# Editing a minibinder against a tail assembly chaperone

The target is a tail assembly chaperone from Alphaproteobacteria, or possibly one domain of it. Its binding site is mostly helical, with small contributions from strands and a loop.

Target: MKFILTDIDRYWWPVVVRVPDPERAGRYLEQELEVFFEPESQDEAIARLEKSETLKTAREQIEHERQQLTDVVKGWRGVEDDDGNPFTFTADNFKRAINKSWFRQALYRAYRESLSGEEARLGN

Starting binder: SEREALKRELRALMKEFPGPEFLILRFAIPQALVELAEIEEADDEVPETLEELLAEIRELARRAREERRRRRAQ

A model of the two together, with the target as the first chain:
């Protein structure tokens, strides 16, 4: 089979989020969405890691790590607001979403899975 | 403290796996260190999601060590 050179490094990927249950302390509800990933090239990934090693403050490191999500996540679907209306993917809405630790962790996990070449294991 | 021990473990793993072939592991470790820093600022407990990330990091390290052992056997 011939290798077909195409721009196939952009894809929708499933994300399972453990949302804190407002009714039961210490418990989670599992919710799903899909995100559109445009992954870093290997050179970009290496540069990001090298930059991370030069940062002097925790605040810089936190902002740098969160910037990775902004750089690689270019869309979402299956996201609703409290009223059940579509929650549109915008820079502001995404920034608000990733302020939540449980959402950031779900995105980081999904991204790592998408890069590993392994089949997604939903509901870990 | 337990959190300082976790930070030492994470930094030691970065040192053990320095190359670009460990990219997934090398991304996960700074994410865990950042999360630990945020928890310390908030004076919070370690959440289950961070415990799961730490477990994933250790599994990735285990796989990386196993692969290194396999290559030496050939």
């Amino acid at each position: 089979m011939k290798f077909i050179l195409t721009d196939i490094d952009r894809y929708w990927w499933p994300v399972v989020v453990r949302v804190p249950d407002p009714e039961r302390a210490g418990r989670y509800l599992e919710q799903e969405l899909e995100v559109f990933f445009e992954p870093e090239s290997q050179d970009e990934a290496i540069a990001r890691l090298e930059k991370s090693e030069t940062l002097k403050t925790a605040r810089e490191q936190i902002e740098h790590e969160r910037q990775q999500l902004t750089d690689v996540v270019k869309g979402w679907r299956g996201v609703e607001d409290d009223d059940g209306n579509p929650f549109t993917f915008t820079a502001d809405n995404f920034k608000r979403a990733i302020n939540k630790s449980w959402f950031r962790q779900a995105l980081y996990r999904a991204y790592r899975e998408s890069l590993s070449g392994e089949e997604a294991r939903l509901g870990n | 403290s337990e959190r300082e021990a976790l930070k030492r473990e994470l930094r030691a793993l970065m040192k053990e796996f320095p190359g670009p072939e460990f990219l997934i592991l090398r991304f996960a470790i700074p994410q865990a260190l950042v999360e630990l820093a945020e928890i310390e600022e908030a004076d919070d407990e370690v959440p289950e999601t961070l415990e799961e990330l730490l477990a994933e990091i250790r599994e990735l390290a285990r796989r990386a060590r196993e692969e290194r052992r396999r290559r030496r056997a050939q």

All structures and outcomes here come from models, and experiments might show otherwise. Each candidate edits the running best binder, initially the starting design, and is compared with it.

## Proline 30 to histidine

How does this edit in the binder's second helix fare?

Prediction: It stabilizes the complex and is carried forward. Pro30 only grazes the target's Ser52 and Glu65, whereas histidine rests against Leu49 and hydrogen-bonds to Ser52. Longer reach may help, as may removing a proline, which tends to strain helices.

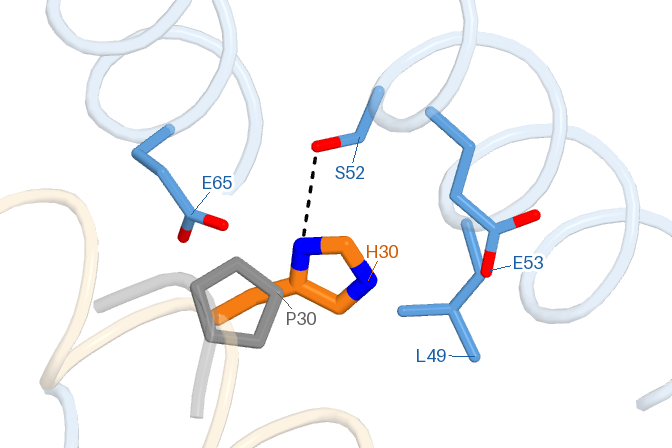
Proline 30 to histidine, with the old side chain gray, the new one orange, and the target's Leu49, Ser52, Glu53 and Glu65 blue. The close-ups each come from a single predicted structure, whose polar contacts are dashed; a bond that most other predictions lack is treated as absent in the text.

## Glutamate 52 to lysine

What does reversing this charge in the third helix do?

Prediction: The complex is destabilized, so the edit is dropped. Glu52 forms a salt bridge with the target's Arg18. Lysine puts a positive charge there instead, probably turning attraction into repulsion.

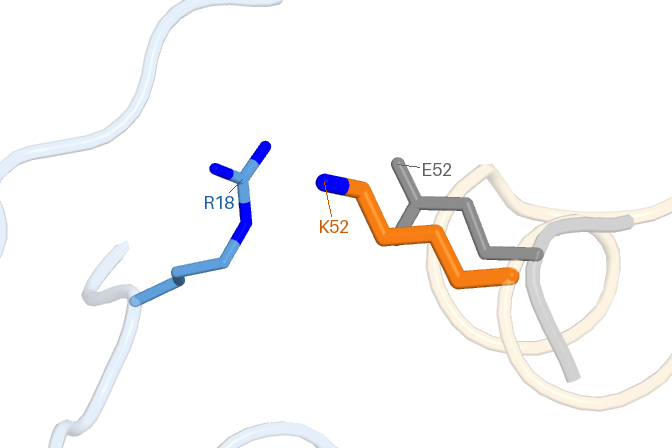
Glutamate 52 to lysine, beside the target's Arg18.

## Phenylalanine 27 to methionine

What follows from exchanging hydrophobic side chains in the second helix?

Prediction: Strong stabilization makes this candidate the running best. Both residues touch the target's Leu49 and Leu115, but methionine trades Ala45 for Tyr111 and Arg112. Its flexible chain may fit between these residues better than a rigid ring.

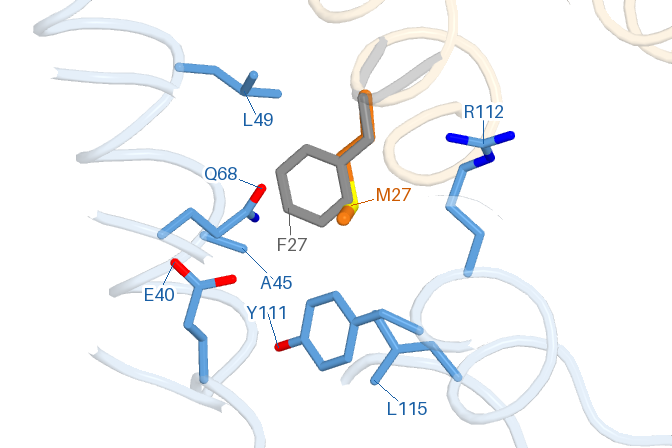
Phenylalanine 27 to methionine, among target residues including Ala45, Leu49, Tyr111, Arg112 and Leu115.

## Valine 34 to leucine, glutamate 52 to lysine, leucine 53 to phenylalanine

How do these edits across two helices fare together?

Prediction: They strongly destabilize the complex and are discarded. The binder sits differently, with Leu34 keeping the target's Glu65 but exchanging Gln61 and Ile62 for Tyr108. Lys52 loses the Arg18 salt bridge, while Phe53 leans on Arg112, which leucine only brushes. Lysine is unfavorable alone, but its share here is unknown.

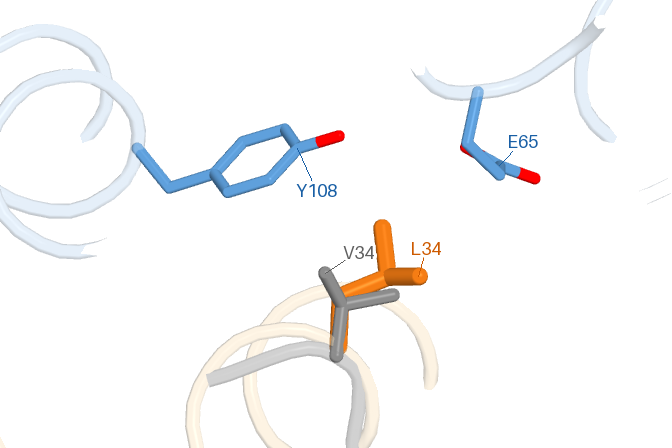
Valine 34 to leucine near the target's Glu65 and Tyr108, with the old binder overlaid on the new pose.

## Glutamate 41 to threonine

Does a shorter, neutral residue matter here in the second helix?

Prediction: Stability is essentially unchanged, and Glu41 stays. It only skims the target's Ala58 and Ile62, and threonine makes no lasting contact, so little seems to be lost.

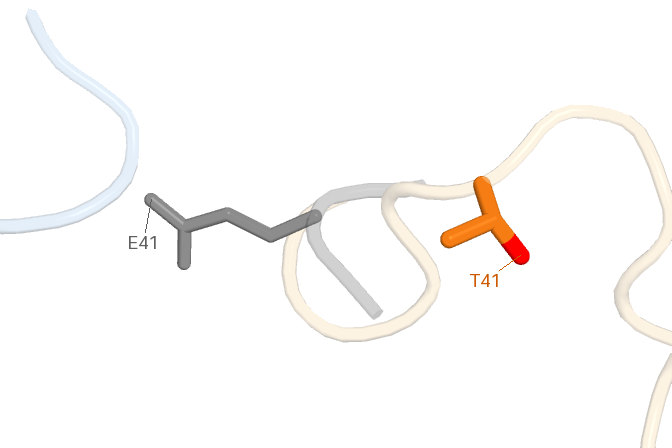
Glutamate 41 to threonine, with the old binder overlaid on the new pose and no target residue near enough to draw.

## Glutamate 48 to arginine

What does a positive charge do at this third-helix position?

Prediction: It neither stabilizes nor destabilizes the complex appreciably, and is not kept. In the running best, Glu48 hardly reaches the target's Arg18 and Tyr28. Arginine has no consistent partner, suggesting a peripheral position.

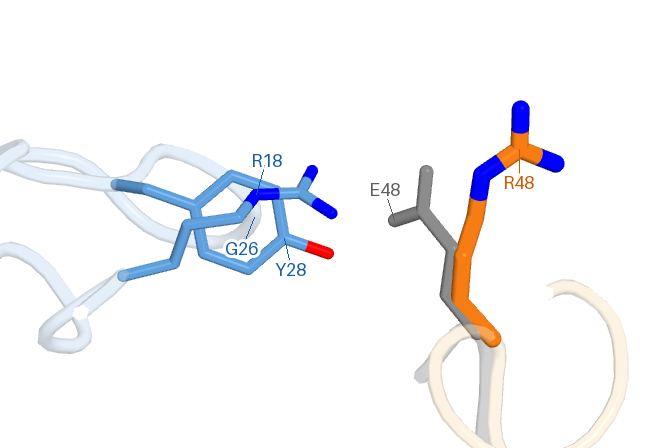
Glutamate 48 to arginine, near the target's Arg18, Gly26 and Tyr28.

## Arginine 26 to glutamate, glutamate 38 to tyrosine, glutamate 41 to phenylalanine

How does the second helix take these edits?

Prediction: The complex is greatly destabilized, and the running best stands. Position 26 loses its salt bridge to the target's Glu53. Tyr38 touches Ile62 and Arg104 but cannot replace glutamate's bridges to Arg66 and Arg104, and Phe41 finds no steady partner. The binder's Glu35 gains a bridge to Arg104, while its Val34 loses Gln61. The broken charge pairs are plausible causes, though none is isolated.

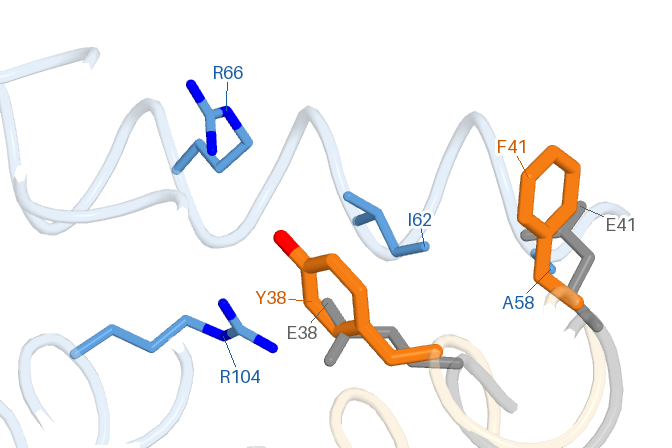
Glutamate 38 to tyrosine and glutamate 41 to phenylalanine, with the target's Ala58, Ile62, Arg66 and Arg104.

## Valine 34 to histidine, glutamate 41 to tryptophan, glutamate 56 to glutamine

What comes of two rings in the second helix and an amide in the third?

Prediction: Marked destabilization rules this candidate out. His34 keeps the target's Ile62 and Glu65 but loses Gln61, and Trp41 merely grazes Arg59. At position 56, a salt bridge to Arg112 becomes a hydrogen bond. Crowding at 34 or the lost charges could contribute.

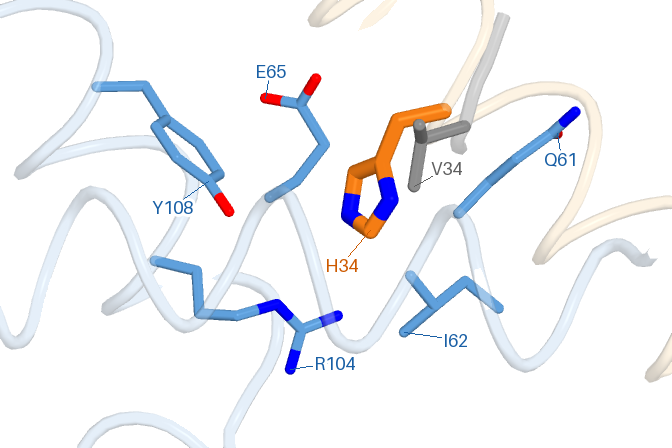
Valine 34 to histidine, among the target's Gln61, Ile62, Glu65, Arg104 and Tyr108.

## Histidine 30 to leucine

How does a nonpolar side chain compare here?

Prediction: The complex is about as stable, and His30 remains. Histidine now touches the target's Leu49 and Ser52 and hydrogen-bonds to Ser52 and Glu65, whereas leucine only contacts Ser52. Those bonds appear dispensable, so the earlier gain may owe more to removing proline.

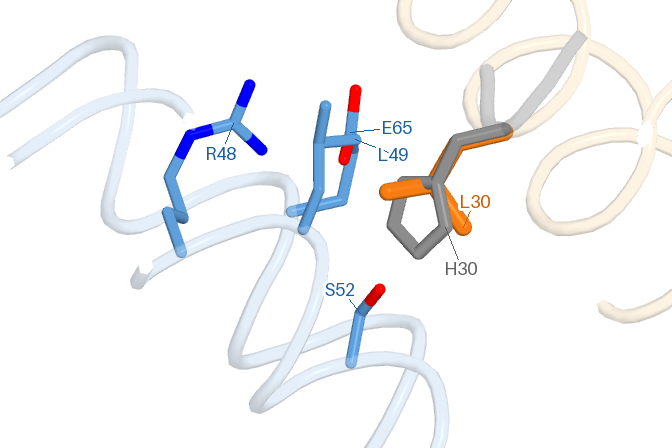
Histidine 30 to leucine, near the target's Arg48, Leu49, Ser52 and Glu65.

## Glutamine 31 to tyrosine

What does an aromatic ring do midway along the second helix?

Prediction: It destabilizes the complex and is set aside. Gln31 lies against the target's Tyr108 and hydrogen-bonds to Arg112. Tyrosine touches Glu65, Gln105 and Tyr108 but lacks that bond. The binder's Met27 also loses Arg112, although its Glu35 gains a salt bridge to Arg104. A looser hold on Arg112 may explain the cost.

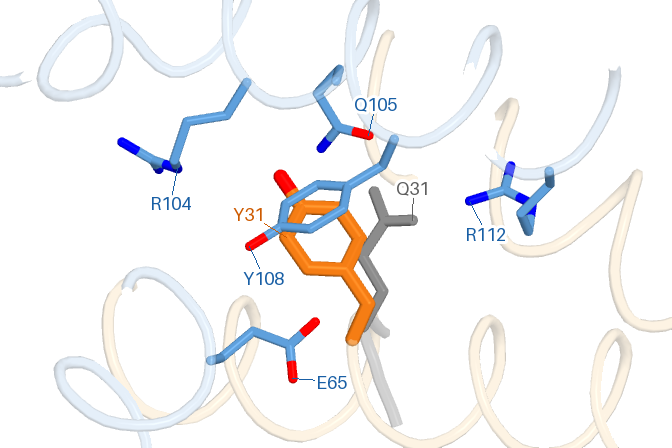
Glutamine 31 to tyrosine, with target residues including Glu65, Gln105, Tyr108 and Arg112.

## Proline 20 to asparagine

What happens in the loop before the second helix?

Prediction: The complex is severely destabilized, so Pro20 stays. Proline touches the target's Gln42 and Ile46 only lightly, too little to explain this. The candidate cannot be placed reliably, leaving its contacts unknown. Proline's rigidity may hold the loop in shape.

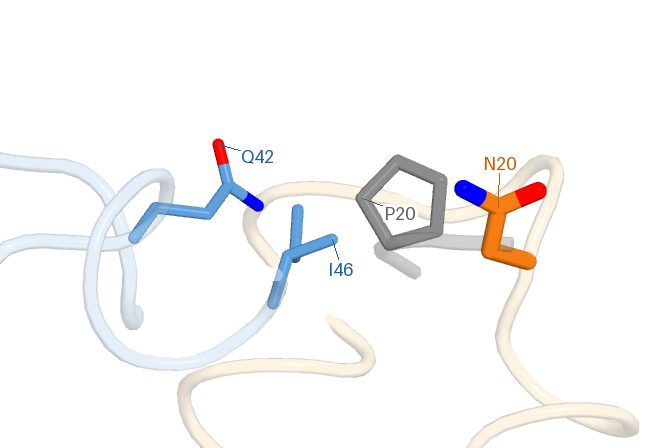
Proline 20 to asparagine near the target's Gln42 and Ile46, with the candidate overlaid on the earlier pose.

## Glutamate 35 to glutamine, glutamate 38 to tyrosine, glutamate 52 to lysine

What follows from replacing these acids in the second and third helices?

Prediction: Together the edits destabilize the complex, and none is kept. Gln35 still touches the target's Gln105, without the hydrogen bond. Tyr38 retains Ile62 but forfeits the bridges to Arg66 and Arg104, and Lys52 faces the like-charged Arg18. New contacts from the binder's Leu23 (to Gln42 and Ile46) and Met27 (to Tyr108) apparently fail to compensate.

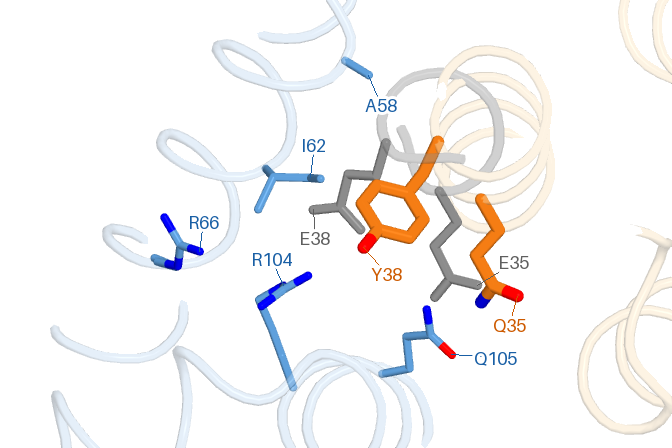
Glutamate 35 to glutamine and glutamate 38 to tyrosine, with target residues including Ile62, Arg66, Arg104 and Gln105.

## Lysine 7 to arginine

Does exchanging basic residues in the first helix matter?

Prediction: Stability holds about level, and Lys7 is retained. Neither side chain has a lasting target contact, and the charge is conserved.

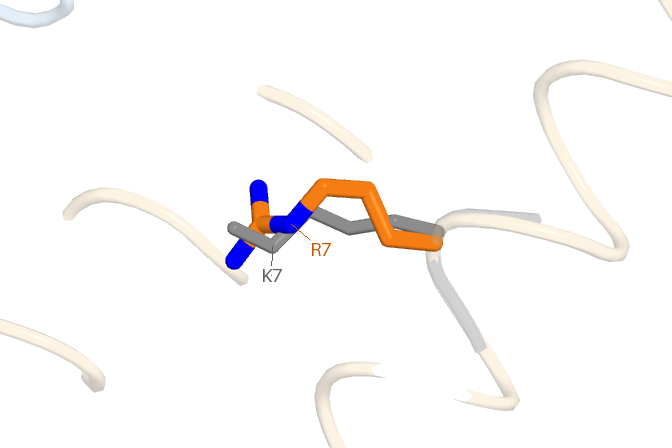
Lysine 7 to arginine, with no target residue near enough to draw.

## Glutamate 48 to aspartate

How does a shorter acid fare in the third helix?

Prediction: The effect on stability is negligible, and Glu48 stays. Aspartate brushes the target's Tyr28 but no longer Arg18, while the binder's Glu56 gains a salt bridge to Arg109. Position 48 again looks tolerant.

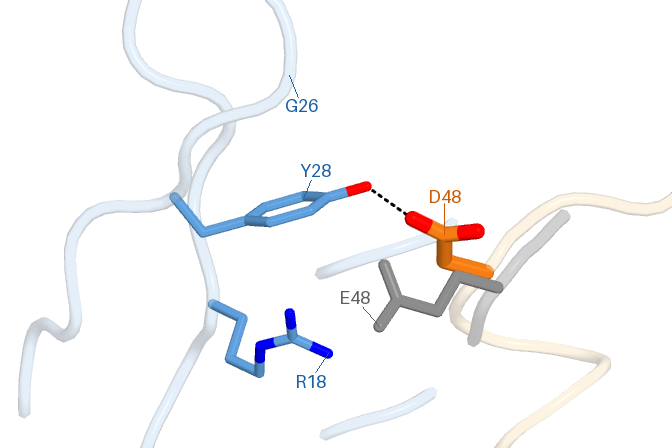
Glutamate 48 to aspartate, near the target's Arg18, Gly26 and Tyr28.

## Isoleucine 24 to valine

What does trimming this second-helix side chain do?

Prediction: It leaves stability much the same and is not adopted. Valine keeps the target's Leu115 and Ser116 but loses Arg112, a contact that seems expendable at this position.

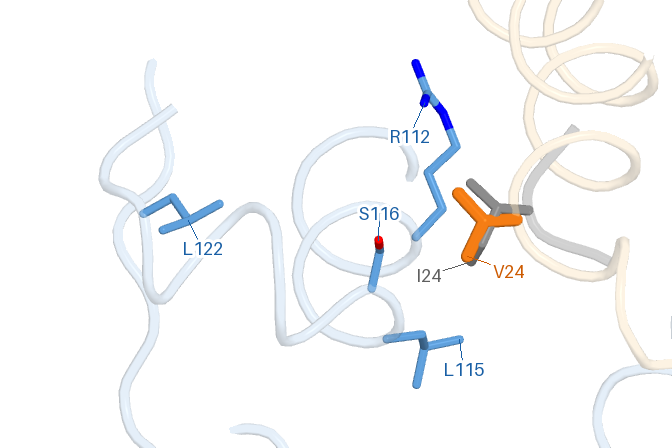
Isoleucine 24 to valine, beside the target's Arg112, Leu115, Ser116 and Leu122.

## Glutamate 35 to glutamine, leucine 36 to isoleucine, leucine 53 to phenylalanine

How does this combination across two helices fare?

Prediction: It stabilizes the complex and becomes the running best. Gln35 keeps contact with the target's Gln105 but loses the hydrogen bond, and position 36 has no steady partner before or after. Phe53 settles against Arg112, where a ring can suit arginine's flat, charged end.

The binder's Gln31 gains hydrogen bonds to Glu65 and Gln68 and closer contact with Arg112. Meanwhile its Ile24 loses Arg112, its Val34 loses Gln61, and its Glu56 no longer bridges to Arg112. No single edit can be credited, and both Gln35 and Phe53 also appear in unfavorable combinations.

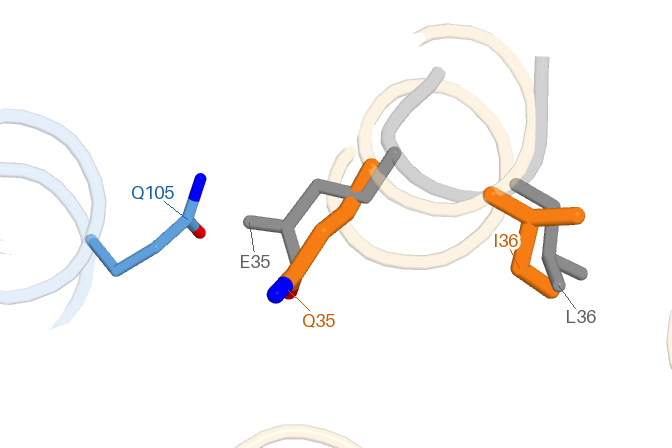
Glutamate 35 to glutamine and leucine 36 to isoleucine, with the target's Gln105.

## The resulting design

The best design overall carries Met27, His30, Gln35, Ile36 and Phe53. It is predicted to form a far more stable complex than the starting binder, with a confidently modelled interface.

Final binder: SEREALKRELRALMKEFPGPEFLILRMAIHQALVQIAEIEEADDEVPETLEEFLAEIRELARRAREERRRRRAQ

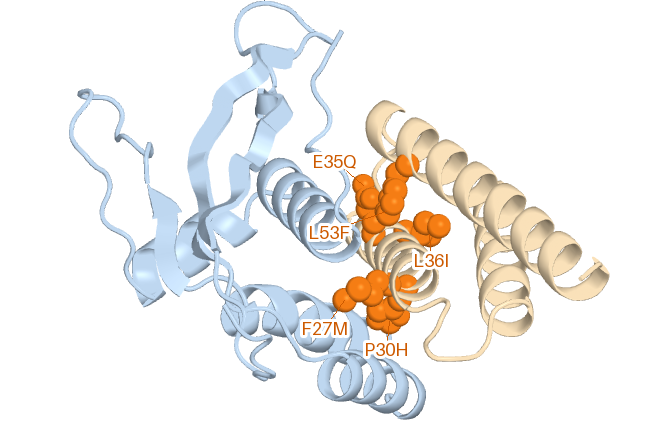
The final complex, with the target pale blue, the binder pale orange, and side chains that differ from the start as orange spheres.

## What this target wants

The binder's second helix carries most of the interface. The predictions favor flexible, hydrophobic methionine at 27, against the target's Tyr111, Arg112 and Leu115, and glutamine at 31 for hydrogen bonding. At 30, histidine and leucine serve similarly, and histidine beats proline. In the preceding loop, proline at 20 is strongly preferred to asparagine.

They also favor complementary charges, most clearly binder Glu52 opposite the target's Arg18. Combined edits suggest, less certainly, keeping Arg26 opposite Glu53, Glu38 opposite Arg66 and Arg104, compact valine at 34, and an acid at 56. Phe53 against Arg112 is supported only alongside Gln35 and Ile36.

Binder positions 7, 24, 41 and 48 tolerate the single edits tried. The predictions argue against lysine at 52, tyrosine at 31, and giving up salt bridges for aromatic bulk.